# A nanobody against phosphatidylethanolamine-binding protein

The target is a phosphatidylethanolamine-binding protein from Ecdysozoa.

Target sequence: MTGLWFFAIIFCVNNFVPVQLEKTLEDHFLKHEVVPDVLSTAPAEYLYVNYRSGAVVNTGNELTPTLVKDIPHVWWDSADHQKLYTVAFVDPDAPSRISPSSRAFLHWLVGNVPGNNVMLGDVIAEYIGSGPGEGSGLHRYVFLVYEQPSELVFMETRVNNTSTENRASFSISAFAEKYDLTLVAGNFYQAAYDDYVPILHEQLGLS

Starting nanobody (both chains are numbered sequentially): QVQLVESGGGLVQPGRSLRLSCAASGYLPPISAMAWYRQAPGKQRELVASILSSGLARYADSVKGRFTISRDNGKNTVYLQMNSLKPEDTAVYYCNVQSPQYWGQGTQVTVSS

This is the structural model for those sequences.
Amino acid sequence: MTGLWFFAIIFCVNNFVPVQLEKTLEDHFLKHEVVPDVLSTAPAEYLYVNYRSGAVVNTGNELTPTLVKDIPHVWWDSADHQKLYTVAFVDPDAPSRISPSSRAFLHWLVGNVPGNNVMLGDVIAEYIGSGPGEGSGLHRYVFLVYEQPSELVFMETRVNNTSTENRASFSISAFAEKYDLTLVAGNFYQAAYDDYVPILHEQLGLS
Amino acid sequence: QVQLVESGGGLVQPGRSLRLSCAASGYLPPISAMAWYRQAPGKQRELVASILSSGLARYADSVKGRFTISRDNGKNTVYLQMNSLKPEDTAVYYCNVQSPQYWGQGTQVTVSS
Repeated sequence: MTGLWFFAIIFCVNNFVPVQLEKTLEDHFLKHEVVPDVLSTAPAEYLYVNYRSGAVVNTGNELTPTLVKDIPHVWWDSADHQKLYTVAFVDPDAPSRISPSSRAFLHWLVGNVPGNNVMLGDVIAEYIGSGPGEGSGLHRYVFLVYEQPSELVFMETRVNNTSTENRASFSISAFAEKYDLTLVAGNFYQAAYDDYVPILHEQLGLS
Repeated sequence: QVQLVESGGGLVQPGRSLRLSCAASGYLPPISAMAWYRQAPGKQRELVASILSSGLARYADSVKGRFTISRDNGKNTVYLQMNSLKPEDTAVYYCNVQSPQYWGQGTQVTVSS
């Protein structure tokens, strides 16, 4: 009885588990509930997000606010220099994952991006790194790329990196619907409070 | 460093027209959006119209069909033609350039009998 069970377990692990061991981008977005908390469907493509600190975003890995304080390099395999894209970066867990009363907090938004040249885009919200409050636990920090139907005029009030004005209660799904954007790529990490957070809060005028 | 100077504001009667101008001095990146905002007393500042260097423009619903934004890229100047003015259009109007963001000092528009 145990011998058949051990053979079935080993065989099931090898043949049954290939689907579970082939952790897709979608599987990570579902596991961490980025679907449905931020998106109705997972992105089809992995977004590469690398920081100068050496931090690499990898579908829910824990990073620190210190490691992600500076604007990252982002790219995706299907980026086409003849197309325009919107890059977004949001925290759905403001002020916390348990009580997200200000979902979502807008950390970065750039439109009219030619291919993967994000620095050539129309900056709607300047990048700010992770600033999760002390004791609020892990927040998810979600990067998304959308393809635009054309060059667009964005009517959103612009926000610089010293202001939180208009950053709270942002809906990326409502924004994407408003401008007929099509989701292409995404990635995310998690972060909790560290010693950089008070520095970021001072930069934002939060004391 | 860019400086924005608005002109063309004033007091007008309802139904009349005004044309605002905003000249940018200094270097603008080749792909700079320019916009007009307004702030009425006791209200939040709101976007009125925005225009890309391509000439593509968009308007707030409250001014659509009455206001026209235009720009002269050779002069780095943006204009707001305001027709059929209403008392609700009374505000300080600000010129804006995105990224890096620059603001003018504002020009008062008052629509009153």

All structures and outcomes here are computed rather than measured, with each verdict resting on how a predicted interface scores.

## The CDR1 and CDR3 loops

What does I31Q, in the binder's CDR1, do to the starting design?

Prediction: The modelled interface improves. I31 has no consistent contact with the target, whereas Q31 grazes target L120, and binder L56 gains a contact with target E151. A polar amide may suit this edge of the site better than a branched hydrocarbon. The candidate becomes the current lead.

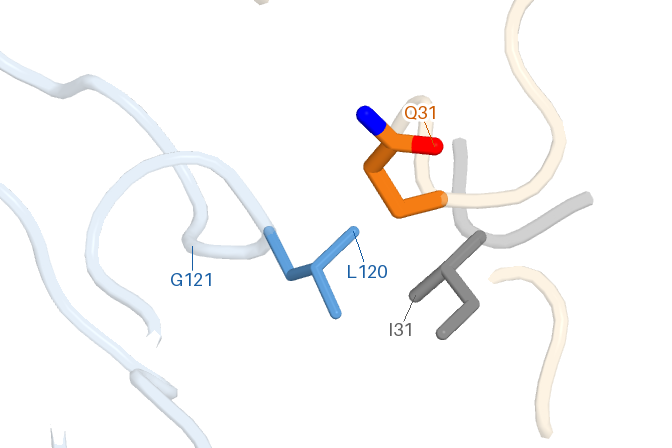
I31Q is shown near target L120 and G121, with the old side chain gray, the new one orange and target residues blue. Only one of the repeated predictions is pictured each time, with dashes for its possible hydrogen bonds; the discussion ignores those that don't recur across predictions.

How does S99I, in CDR3, compare with the current lead?

Prediction: It ranks far worse. Binder S99 hydrogen-bonds to the backbone of target V123, but with I99 the complex cannot be modelled reliably. Isoleucine has no polar group in its side chain and branches close to the backbone, so it may fit poorly here. The change is dropped.

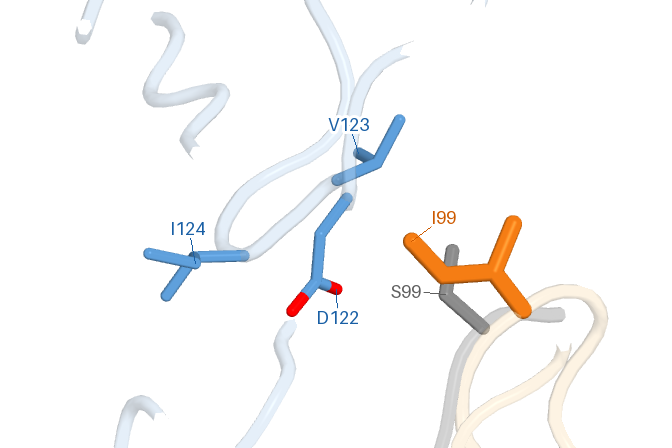
S99I is laid onto the earlier design's pose, beside target D122, V123 and I124.

## CDR2 and the target's E151 to M155 loop

What happens when L52I rearranges a CDR2 side chain without changing its size?

Prediction: The modelled interface deteriorates sharply. Both L52 and I52 rest against target E151 and V153, so the contacts do not explain the loss. Isoleucine's earlier branch point may suit the local shape less well. The current lead keeps L52.

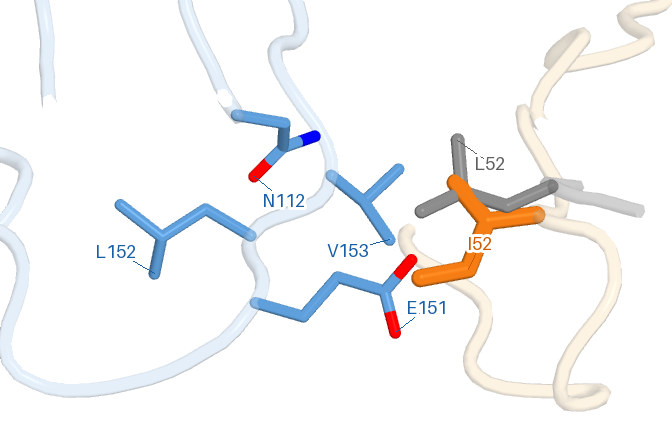
L52I is shown with target N112, E151, L152 and V153.

How does the neighbouring CDR2 position respond to L56Y?

Prediction: The candidate scores far below the current lead. Binder L56 lies across target E151, L152 and V153, while the Y56 design has no dependable placement on the target. A long, flat ring may be unable to reproduce leucine's compact fit, and L56 stays.

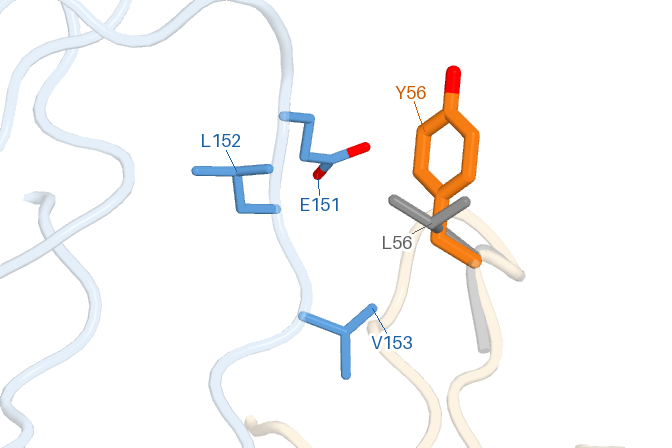
L56Y is laid onto the earlier design's pose, next to target E151, L152 and V153.

What follows from R58I, which puts a hydrocarbon in place of a charged CDR2 residue?

Prediction: The design ranks much worse. Binder R58 leans on target V153 and M155, and with I58 the binding arrangement becomes uncertain. Arginine's long stem can cover nonpolar neighbours while its tip stays in water, which the shorter isoleucine probably cannot mimic. R58 is retained.

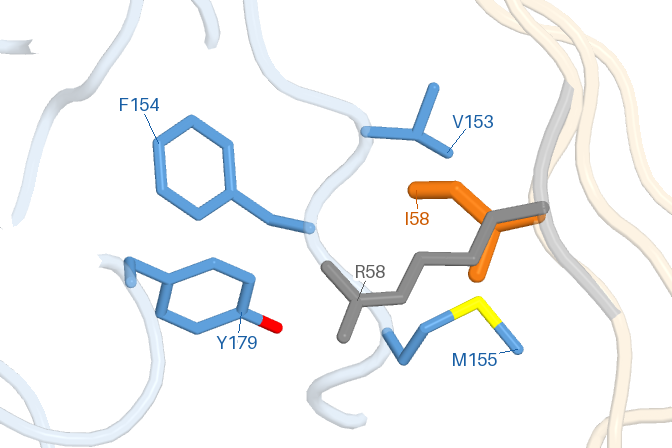
R58I is laid onto the earlier design's pose, with target V153, F154, M155 and Y179.

Where does Y59M, one step further along CDR2, rank?

Prediction: It scores above the current lead. Binder Y59 and M59 each only skim target M155, so the contacts offer no clear reason. The flexible methionine might help the surrounding binder residues settle. The current lead now carries I31Q+Y59M.

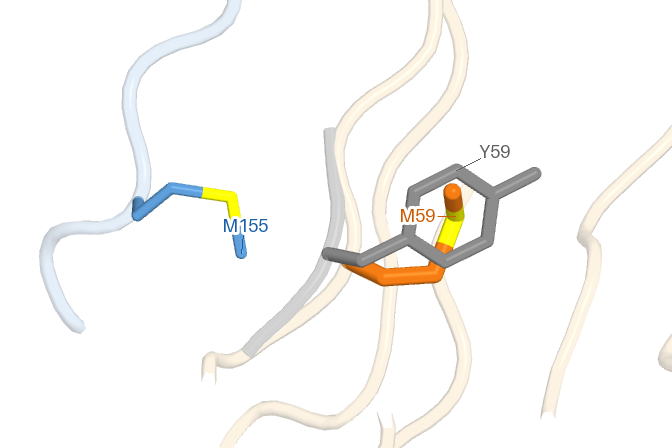
Y59M is shown beside target M155.

## CDR3 beside target V123

What is the effect of S99H, which brings a polar ring into CDR3?

Prediction: The ranking is essentially unchanged. In the current lead, S99 sits against target V123 and hydrogen-bonds to its backbone. H99 still touches V123 but instead bonds to target E126, which it also lies against. Meanwhile, binder Q101 loses contact with target R158.

These gains and losses may cancel. Since histidine is tolerated, isoleucine's trouble here seems to involve polarity or shape more than size. S99 remains.

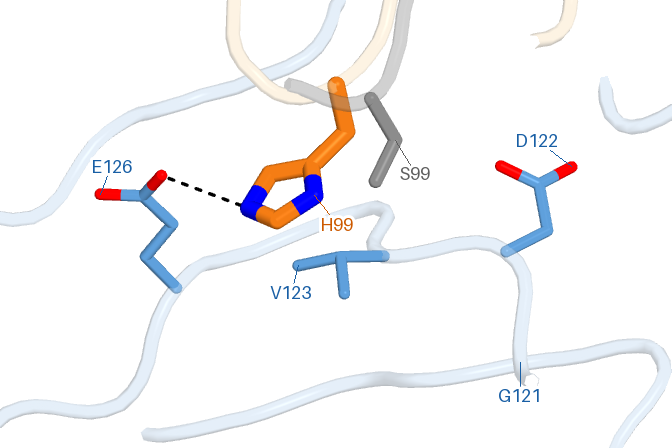
S99H is shown with target G121, D122, V123 and E126.

## CDR2 along target E151, V153 and M155

How does the binder fare with an aromatic side chain from R58W?

Prediction: The modelled interface deteriorates greatly. W58 meets target V153 and M155 just as R58 does, but the binder shifts on the target and its Q101 loses contact with target R158. The rigid rings may fit only at the cost of moving the whole nanobody. The change is discarded.

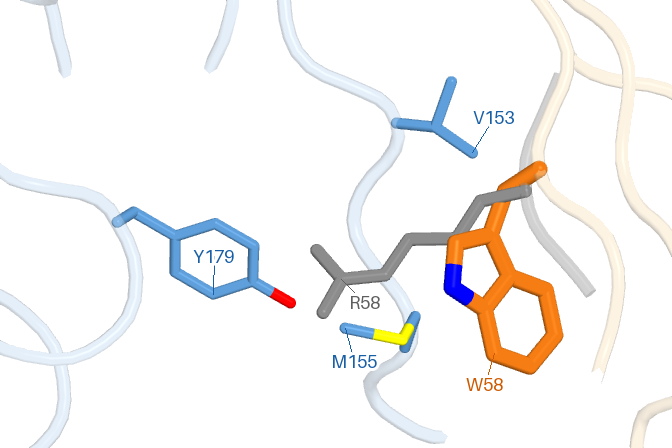
R58W is shown with target V153, M155 and Y179.

What does S50V, at the start of CDR2, do?

Prediction: This candidate ranks worse. Binder S50 only brushes target V153 and M155, whereas V50 presses against both. Closer nonpolar contact therefore brings no computed benefit here, perhaps because valine crowds the spot or removes a useful hydroxyl. S50 is kept.

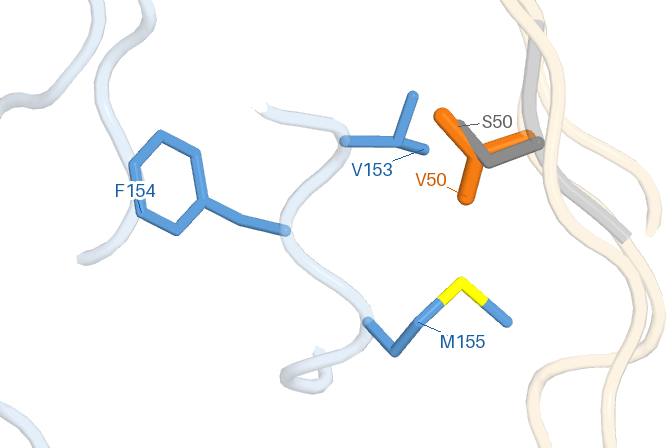
S50V is shown with target V153, F154 and M155.

And what if S50G removes that side chain altogether?

Prediction: The design falls far below the current lead. Like serine, G50 makes only faint contact with target V153 and M155. Elsewhere, however, binder S99 stops resting on target V123, and binder Q101 parts from target R158.

Glycine may loosen the binder's structure, with effects that reach CDR3. Together with the valine result, this suggests that position 50 suits a small side chain with a hydroxyl, and the serine stays.

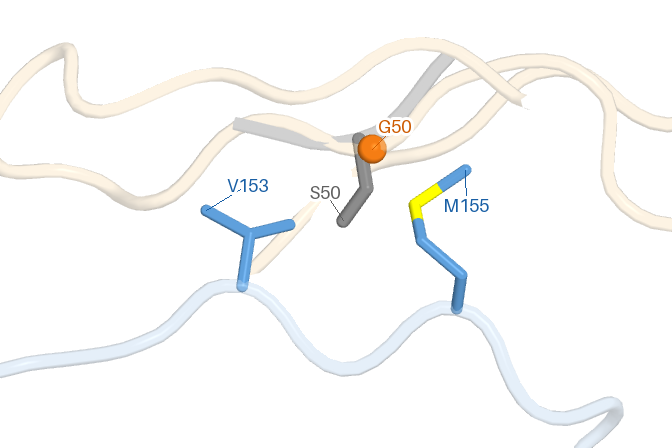
S50G is shown with target V153 and M155.

What comes of S54Y, at the tip of CDR2?

Prediction: It ranks far worse. Binder S54 hydrogen-bonds to target E151, but the Y54 candidate yields no trustworthy model of the complex. Tyrosine also has a hydroxyl, yet holds it much further from the backbone, probably out of place for this bond. The change is not carried forward.

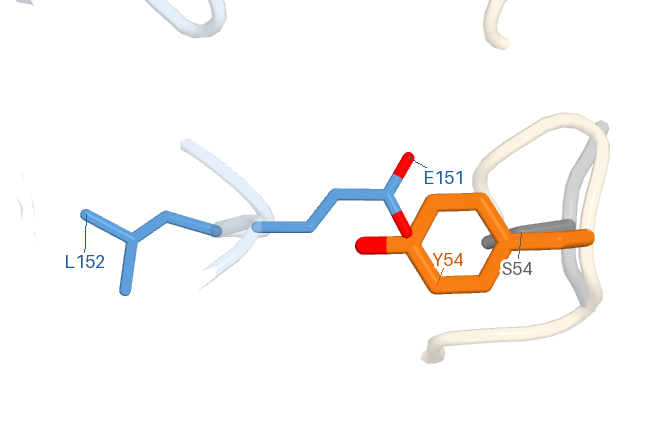
S54Y is laid onto the earlier design's pose, near target E151 and L152.

How does R58I perform now that M59 is its neighbour?

Prediction: Again the candidate scores far below the current lead. R58 lies against target V153 and M155, while I58 leaves the binder's placement in doubt. The same result beside both Y59 and M59 points to position 58 itself, so arginine remains.

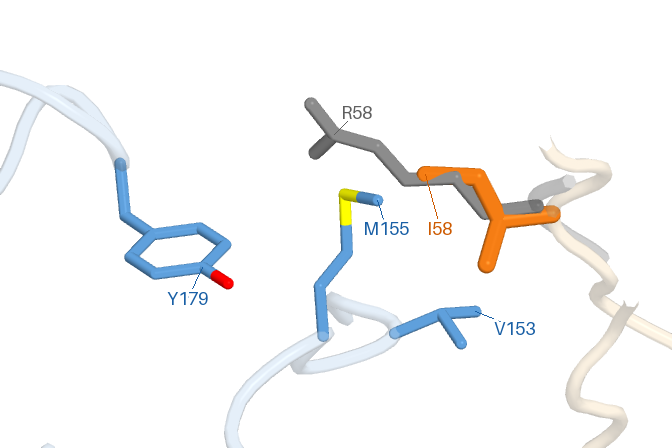
R58I is shown with target V153, M155 and Y179.

## The CDR1 loop

What does L28I do at a CDR1 position with no consistent target contact?

Prediction: The modelled interface improves. I28 makes no lasting contact either, but nearby binder Q31 gains a hydrogen bond to the backbone of target M119 and settles against target G121. The effect appears indirect, with isoleucine perhaps shaping CDR1 so that the glutamine can reach these partners. The current lead becomes L28I+I31Q+Y59M.

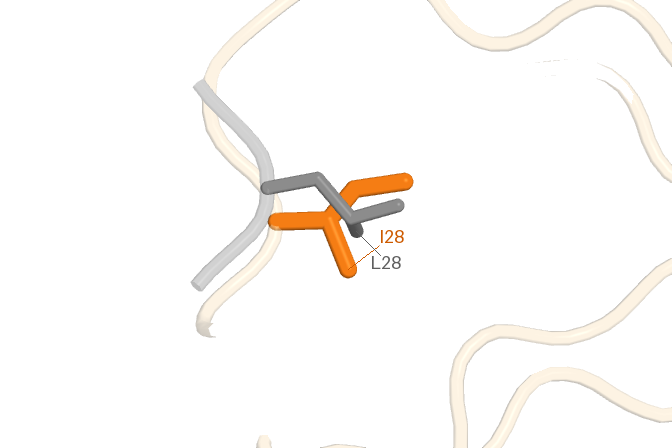
L28I is shown with no target residue close enough to be drawn.

## CDR2 and CDR3 at target V153, M155 and V123

How does R58K, an exchange of one basic residue for another, compare?

Prediction: It scores about level with the current lead. Binder K58 keeps arginine's contacts with target V153 and M155. Both residues have a long, flexible stem and a positive tip, a combination that isoleucine and tryptophan lack, so this is probably what the position needs. With no gain, R58 stays.

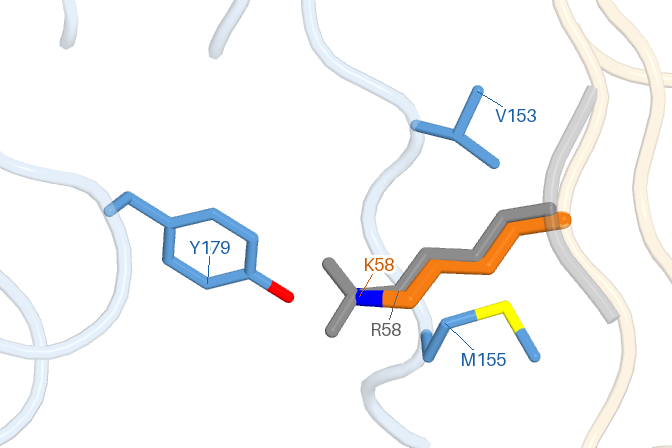
R58K is shown with target V153, M155 and Y179.

What is the result of S99G in CDR3?

Prediction: The design ranks worse. In the current lead, S99 rests against target V123, whereas G99 hardly reaches it. Removing the side chain thins that contact and may make the loop more mobile. Across the substitutions here, polar side chains fare best, and S99 is retained.

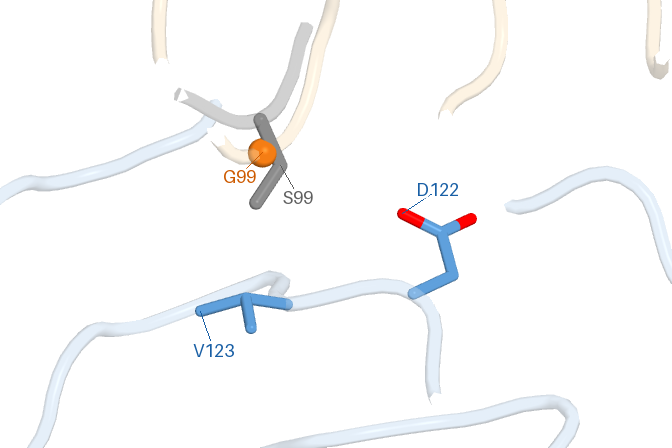
S99G is shown with target D122 and V123.

## What the target wants from a binder

The best design overall carries L28I+I31Q+Y59M. It ranks far better than the starting nanobody, and its interface is predicted with confidence.

Final sequence: QVQLVESGGGLVQPGRSLRLSCAASGYIPPQSAMAWYRQAPGKQRELVASILSSGLARMADSVKGRFTISRDNGKNTVYLQMNSLKPEDTAVYYCNVQSPQYWGQGTQVTVSS

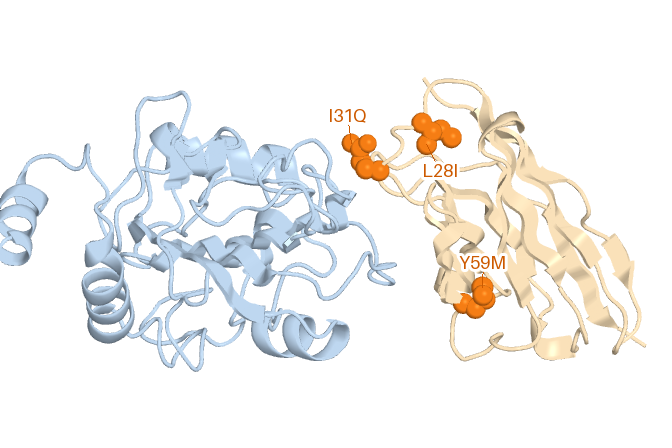
The whole final complex is shown with the target pale blue, the binder pale orange and the side chains that differ from the start as orange spheres.

The predictions favor a closely fitted CDR2 along the target's E151 to M155 loop. Binder L52 and L56 cover target E151 and V153, with L56 also reaching L152, and leucine is preferred at both. Binder S54 supplies a short hydrogen-bonding side chain for target E151. Position 58 suits a long, flexible basic residue, arginine or lysine, over target V153 and M155. Framework L47 also meets target M155, though no substitution tests it.

Around this core, the models favor polar side chains. Binder Q31 bonds to the backbone of target M119 and lies against L120 and G121. Serine or histidine at binder position 99 suits target V123. Binder Q98 and Q101, also untested, both hydrogen-bond to target R158, the latter through the target's backbone. Positions with little or no direct contact count too, with I28, S50 and M59 preferred.

The predictions argue against aromatic rings at binder positions 54, 56 and 58, against isoleucine or valine where tried at 50, 52, 58 and 99, and against glycine at 50 and 99. They favor preserving the main contacts and refining the residues around them.